User: An exposed leucine lies at the heart of this site, touched by the first and second helices of a minibinder. The target is the nicotinate dehydrogenase small FeS subunit from Spirochaetota, possibly just one domain of it.

Target: MIIPFVLNGDLVYIDANPGERLVHILRRRFTLLSAREGCNSGRCGSCMVLMNDQPVPSCLVPVFQVKNNSVVTLEHFSKTDEYHDIITAFEEAGISMCGFCNAGKIFITHTLIRDNPRPTNDEIRAMFSGNMCRCTDIEDLINGVRKAAARRRRRHA

Starting binder: GLSDEQARDKIFEIYRLLLERFGIENVFPALPANPRAAYRVLAEHVKRNYPQAREALERLEREQ

The two are predicted to dock like this:
């Protein structure tokens, strides 16, 4: 199946079996290694990408789903002010970035504070439900997300 | 219950079912990364938004 899509701002075409995992296409065909497959060990969120500006686990999405859509990985997102504001907020909150679950923390935080500039603790908990990272305590993550939201609001002030 | 691997297999069977039997290419719920949670979210989304696929999906859910 020929699959056209926008990958990190560039239109690309691939010939793939439509049922191939998106994470494998990103890593093997495009060498986009920020998306990592960790679901077999319960490390939720390591394969997270943005597809049409929504966080999706690339390990659970077949590649045909990207047809005529946009995919963003950390390689591209890391060049943005939004990324740097999140990283600074997480650092201030003492959040250790172990390298394995970074994509999930970053993309879920980004989309949450984009859509809800003043999230409550319960809203943050709900958004990270099912995206379990064992290297960060949930209370620290909530604090980091609230700091990231404050930075995002100041940028828009 | 389903293992993470079984849930992942079920998720891909749903997408295959939508594409091959119903010609549905664009299914975009935000999904959690946990495979068992993602399976539940995707199945509910499909039953609600693609009623033409409901019966086939319910058969798939009963299969082990």
């Amino acid at each position: 199946m020929i699959i056209p899509f926008v990958l990190n701002g560039d239109l690309v075409y691939i010939d793939a079996n439509p049922g191939e995992r998106l994470v494998h296409i990103l890593r093997r065909r495009f060498t986009l290694l920020s998306a990592r497959e960790g679901c077999n060990s319960g490390r939720c969120g390591s394969c997270m990408v943005l597809m049409n500006d929504q966080p999706v686990p690339s390990c659970l999405v077949p590649v045909f789903q990207v047809k005529n859509n946009s995919v963003v990985t950390l390689e591209h997102f890391s060049k943005t002010d939004e990324y740097h504001d999140i990283i600074t907020a997480f650092e201030e909150a003492g959040i250790s970035m172990c390298g394995f679950c970074n994509a999930g923390k970053i993309f879920i935080t980004h989309t949450l504070i984009r859509d809800n500039p003043r999230p409550t603790n319960d809203e943050i908990r709900a958004m990270f439900s099912g995206n379990m990272c064992r290297c960060t305590d949930i209370e620290d993550l909530i604090n980091g997300v609230r700091k990231a939201a404050a930075r995002r609001r100041r940028r828009h002030a | 219950g389903l293992s993470d691997e079984q849930a992942r297999d079920k998720i891909f069977e749903i997408y295959r079912l939508l594409l091959e039997r119903f010609g549905i290419e664009n299914v975009f719920p935000a999904l959690p990364a946990n495979p068992r949670a993602a399976y539940r979210v995707l199945a509910e989304h499909v039953k609600r938004n693609y009623p033409q696929a409901r019966e086939a999906l319910e058969r798939l859910e009963r299969e082990q």

How do they meet?

Reply: The binder's first helix lies across the target's Leu60, Pro62 and Phe64, and the following loop runs from Gln65 to Gly130. All structures and outcomes here are computed, and none is confirmed by experiment. Mutations are always in the binder, and each variant is compared with its parent, the best design so far.

User: Binder Arg8 touches target Leu60 near the like-charged Arg21, Phe12 packs against Arg21 and Leu60 through Pro62, and Pro29 grazes Val56. Is weaker binding predicted for p.Arg8Gln/p.Phe12Tyr/p.Pro29Lys?

Reply: Yes, weaker binding is predicted. Gln8 hydrogen-bonds to target Arg21 and Tyr12 to the Val61 backbone, while Lys29 still only grazes Val56. These favorable-looking contacts don't explain the decline.

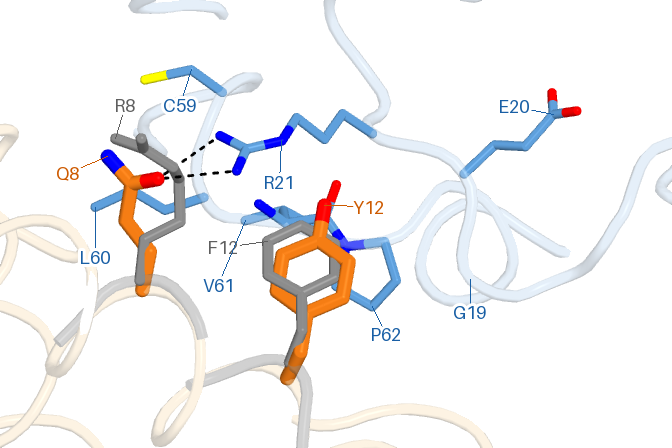
The p.Phe12Tyr/p.Arg8Gln sites near target Arg21, Leu60 and Val61, with old side chains gray, new ones orange and target residues blue. In every panel, a dashed line is a polar contact in that particular model; the discussion ignores those that don't recur across predictions.

User: Besides Arg8, binder Asn26 hydrogen-bonds to target Asn69, and Ala33's backbone to Gly130 and Asn131. Does p.Arg8Glu/p.Asn26His/p.Ala33Met gain or lose affinity?

Reply: It loses predicted affinity. Glu8 forms a salt bridge with target Arg21 and Met33 reaches Met48, Ile108 and Met132, but the hydrogen bonds to Asn69, Gly130 and Asn131 disappear. Those losses may outweigh the gains.

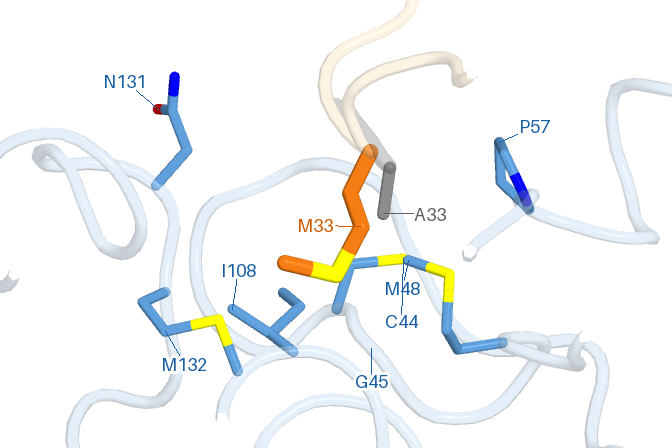
The p.Ala33Met site beside target Met48, Ile108 and Met132.

User: Binder Leu19 touches target Pro18 and Phe64, Glu25 bonds with Gln65 and Lys67, and Pro32 rests on Gly130. Before I order p.Leu19Asn/p.Glu25Gly/p.Pro32Ala, does it hurt binding?

Reply: Yes, predicted binding suffers badly, and no reliable pose emerges. Lost hydrophobic contact and a floppier loop could both contribute.

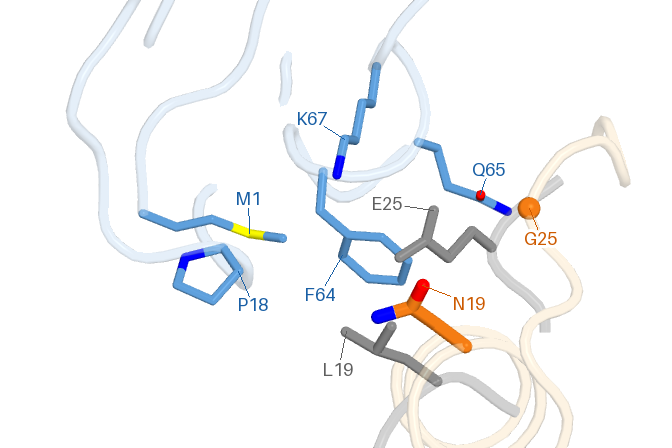
The p.Glu25Gly/p.Leu19Asn sites near target Pro18, Phe64 and Lys67.

User: Binder Phe28 lies against target Met51 and Asn69. Changing it along with Phe12 and Glu25, would one expect p.Phe12Tyr/p.Glu25Asn/p.Phe28Asn to bind less well?

Reply: No, one would expect better binding, and this becomes the parent. Tyr12 meets target Gly19, Pro62 and Phe64, Asn25 gives up the Lys67 salt bridge, and Asn28 hydrogen-bonds to the Met51 backbone. A polar residue may suit position 28, though no mutation is isolated here.

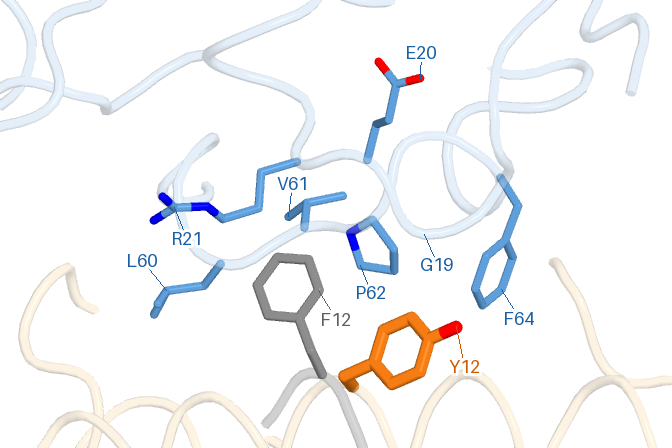
The p.Phe12Tyr site among target Gly19, Pro62 and Phe64.

User: Binder Asp4 has no steady partner, Asn28 bonds to target Met51, and Ala30 sits on Pro55. Does p.Asp4Glu/p.Asn28Phe/p.Ala30Asp gain or lose affinity?

Reply: Predicted affinity falls sharply, leaving the placement uncertain. The starting design accommodates Phe28, so a charge against target Pro55 is a plausible, unproven culprit.

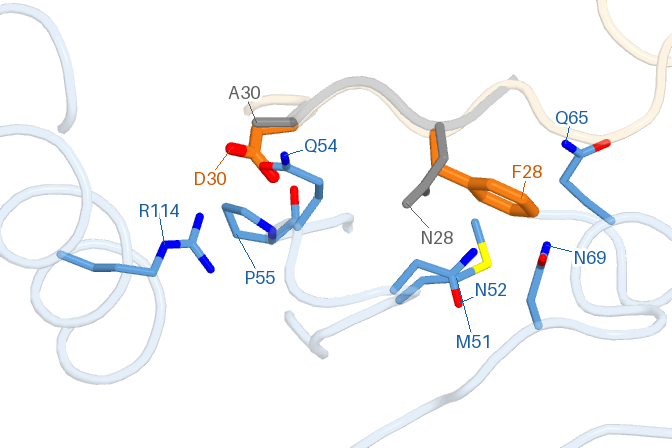
The p.Asn28Phe/p.Ala30Asp sites overlaid on the parent's pose, near target Met51 and Pro55.

User: Binder Asn28 also touches target Gln54. Before p.Asn28Thr goes on the order sheet, does it hurt?

Reply: No, it is predicted to help, and this variant is the new parent. Thr28 packs against target Met51 and Asn52 and hydrogen-bonds to Asn52. Its methyl and hydroxyl probably match this partly greasy, partly polar patch.

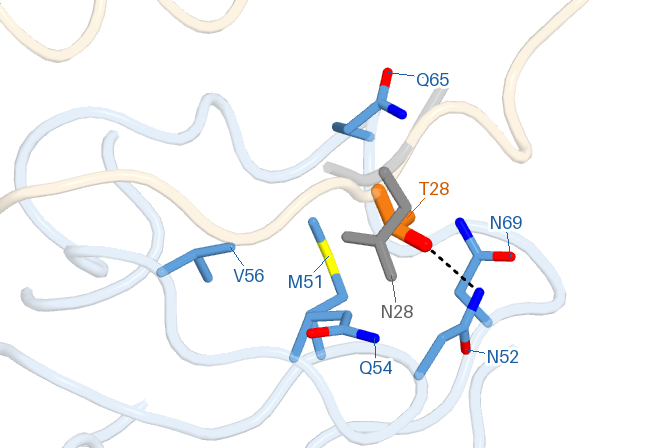
The p.Asn28Thr site beside target Met51, Asn52 and Gln54.

User: Binder Tyr15 covers target Pro62, Phe64 and Gln65. Is weaker binding expected from p.Tyr15Ile?

Reply: Yes, far weaker binding is expected, with no dependable pose. A short, branched side chain probably cannot span that surface as the ring does.

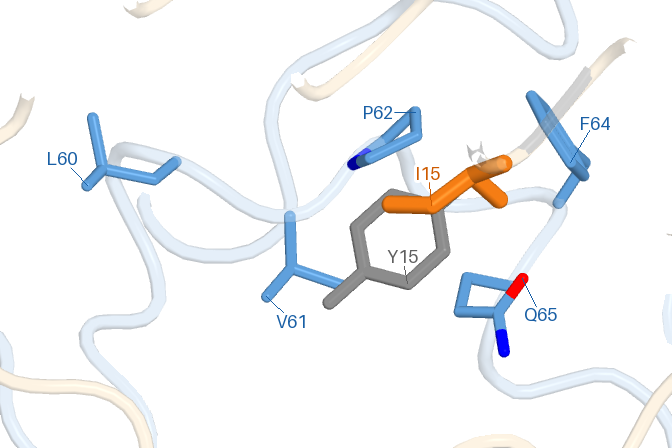
The p.Tyr15Ile site overlaid on the parent's pose, near target Pro62, Phe64 and Gln65.

User: Binder Arg8 leans on target Leu60. Tell me whether p.Arg8Gly gains or loses affinity.

Reply: It loses much of its predicted affinity and cannot be placed with confidence. Glycine offers the leucine no side chain and may also loosen the helix.

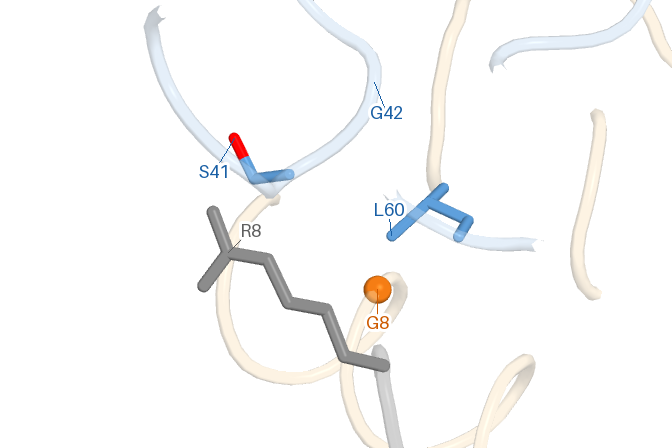
The p.Arg8Gly site near target Ser41, Gly42 and Leu60.

User: Binder Leu31 packs against target Pro57, and its backbone pairs with Pro55's. Before I order p.Leu31Glu, does it hurt?

Reply: Yes, modelled binding suffers severely, and the docking is unreliable. Burying a carboxylate against nonpolar Pro57 is likely costly.

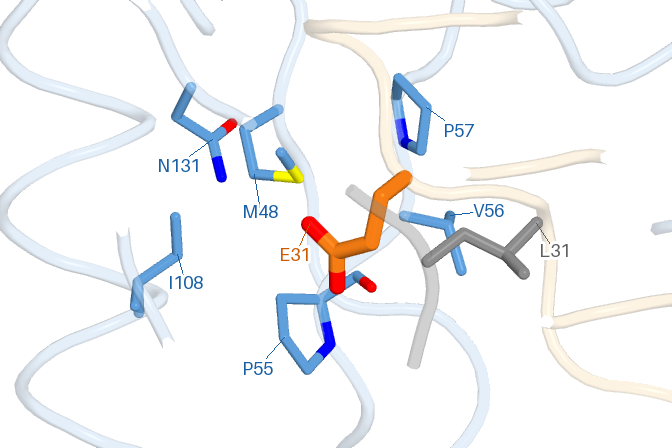
The p.Leu31Glu site overlaid on the parent's pose, near target Met48, Pro55 and Pro57.

User: Next door, binder Ala30 touches target Pro55. Would one expect p.Ala30Met to bind less well?

Reply: Yes, much weaker binding is expected, without a settled pose. Together with the Asp30 variant, this suggests there is room only for a small residue.

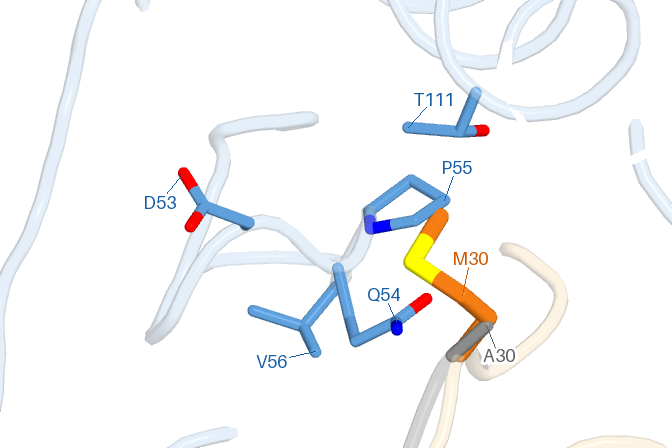
The p.Ala30Met site overlaid on the parent's pose, near target Gln54 and Pro55.

User: Binder Pro32 rests on target Gly130. Does p.Pro32Thr gain or lose affinity?

Reply: The computed loss is large, and no clear arrangement results. Proline probably shapes the loop for its neighbors' backbone bonds, which would also fit the Ala32 variant.

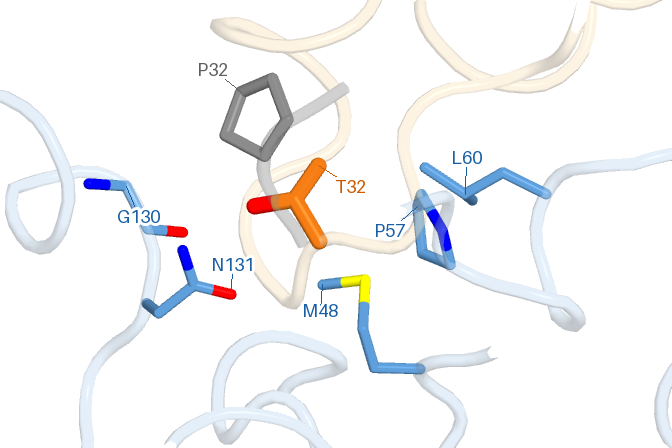
The p.Pro32Thr site overlaid on the parent's pose, near target Gly130 and Asn131.

User: Binder Val27's backbone bonds to target Gln65, with Arg8 on Leu60 and Tyr15 over Pro62. Before I order p.Arg8Thr/p.Tyr15Ile/p.Val27Ser, does it hurt?

Reply: Yes, predicted binding drops steeply and the pose is doubtful. Ile15 does that alone, so little can be said of the other two.

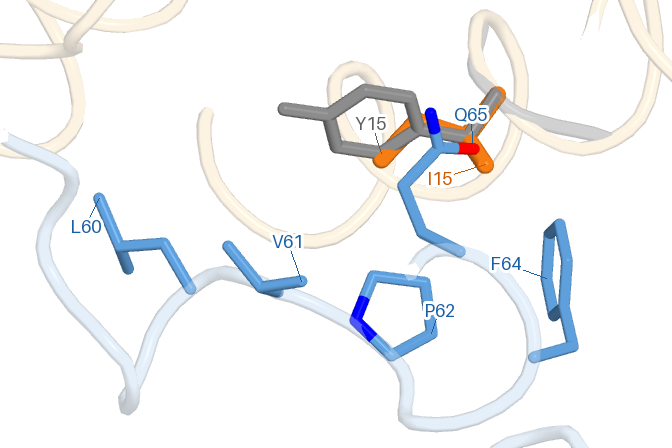
The p.Tyr15Ile site of this variant overlaid on the parent's pose, near target Pro62 and Phe64.

User: Binder Arg16 brushes target Phe64, Leu31 covers Pro57, and Asn34's backbone pairs with Gly130. Is weaker binding predicted for p.Arg16Tyr/p.Leu31Gln/p.Asn34Ile?

Reply: Yes, far weaker binding is predicted, with no trustworthy complex. Losing Leu31 may be enough, although the others could contribute.

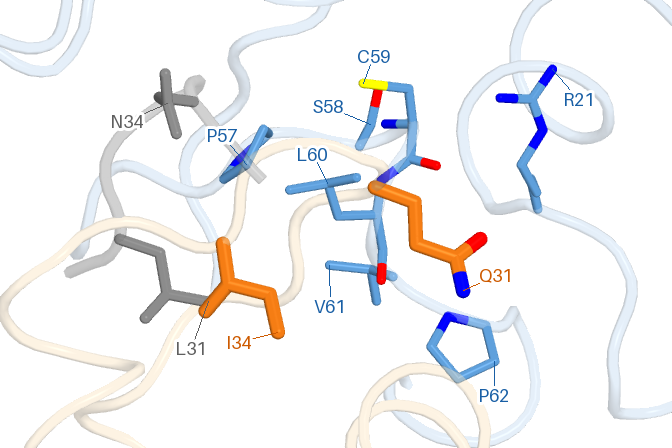
The p.Leu31Gln/p.Asn34Ile sites overlaid on the parent's pose, near target Pro57 and Leu60.

User: Binder Tyr12 packs against target Pro62 and Phe64. Does p.Tyr12Phe gain or lose affinity?

Reply: Neither; predicted affinity is about the same, and the parent stays. Phe12 contacts target Arg21, Leu60, Val61 and Pro62. The hydroxyl seems dispensable, hinting that the earlier joint gain comes from position 25 or 28.

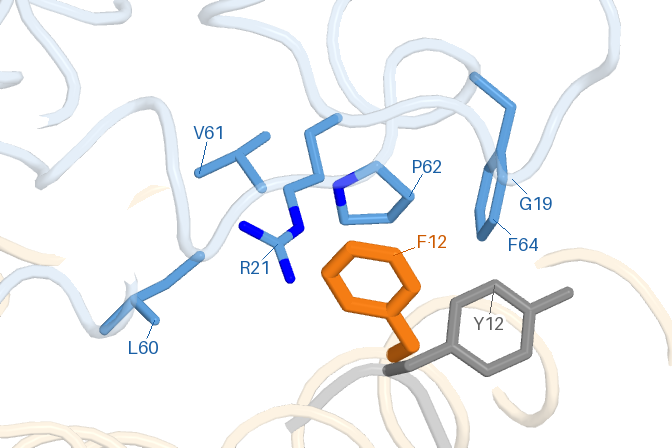
The p.Tyr12Phe site among target Arg21, Leu60, Pro62 and Phe64.

User: At that same contact with target Pro62 and Phe64, does p.Tyr12Pro hurt binding, should I order it?

Reply: Yes, predicted binding suffers greatly, with no credible pose. Proline removes the aromatic surface and probably disrupts the helix.

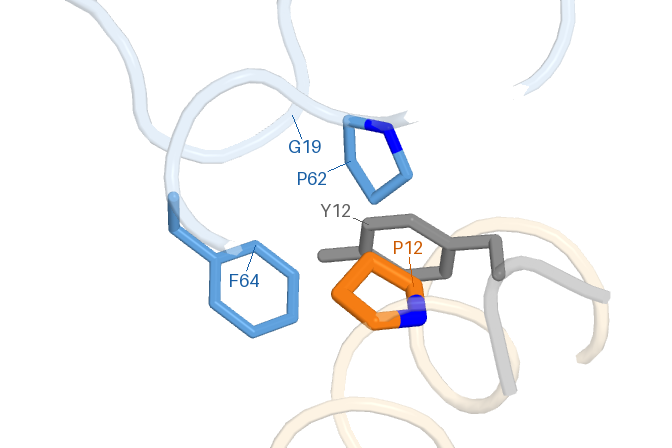
The p.Tyr12Pro site near target Gly19, Pro62 and Phe64.

User: Returning to binder Leu31 on target Pro57, would one expect p.Leu31Ala to bind less well?

Reply: Yes, much weaker binding is expected, and the placement is again uncertain. Since small, polar and charged replacements all fare poorly, leucine's hydrophobic bulk probably matters.

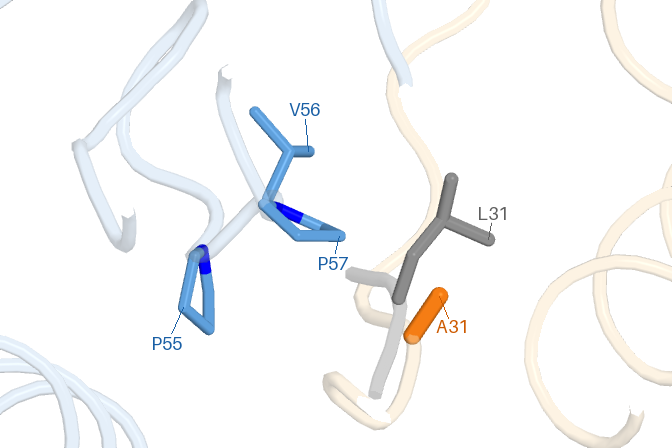
The p.Leu31Ala site overlaid on the parent's pose, near target Pro55, Val56 and Pro57.

User: Which design comes out best, and what does this target want?

Reply: The best carries p.Phe12Tyr/p.Glu25Asn/p.Phe28Thr relative to the start, with far better predicted binding and a confidently modelled interface.

Final binder: GLSDEQARDKIYEIYRLLLERFGINNVTPALPANPRAAYRVLAEHVKRNYPQAREALERLEREQ

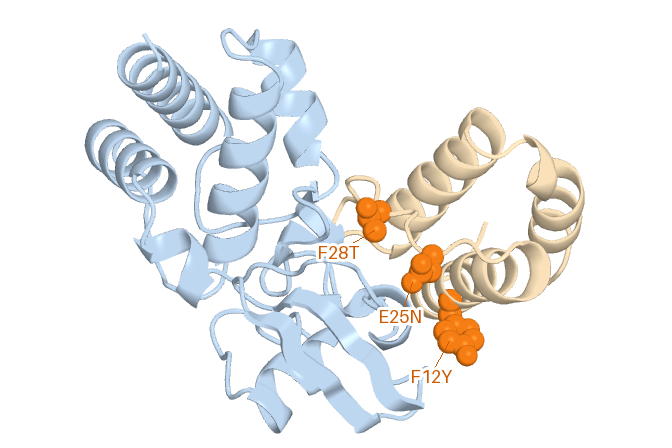
The whole final complex, with the target pale blue, the binder pale orange and side chains that differ from the start as orange spheres.

The predictions favor aromatic rings at binder positions 12 and 15 over the target's Pro62 and Phe64, and a side chain such as Arg8 reaching Leu60. In the loop, they favor small, polar Thr28 beside target Met51 and Asn52, tiny Ala30 on Pro55, hydrophobic Leu31 on Pro57, and Pro32 ahead of the backbone bonds to Gly130 and Asn131. They disfavor glycine or proline at the tested helix contacts, bulk at position 30, shrinking or adding polarity to Leu31, and trading the loop's backbone bonds for new side-chain contacts.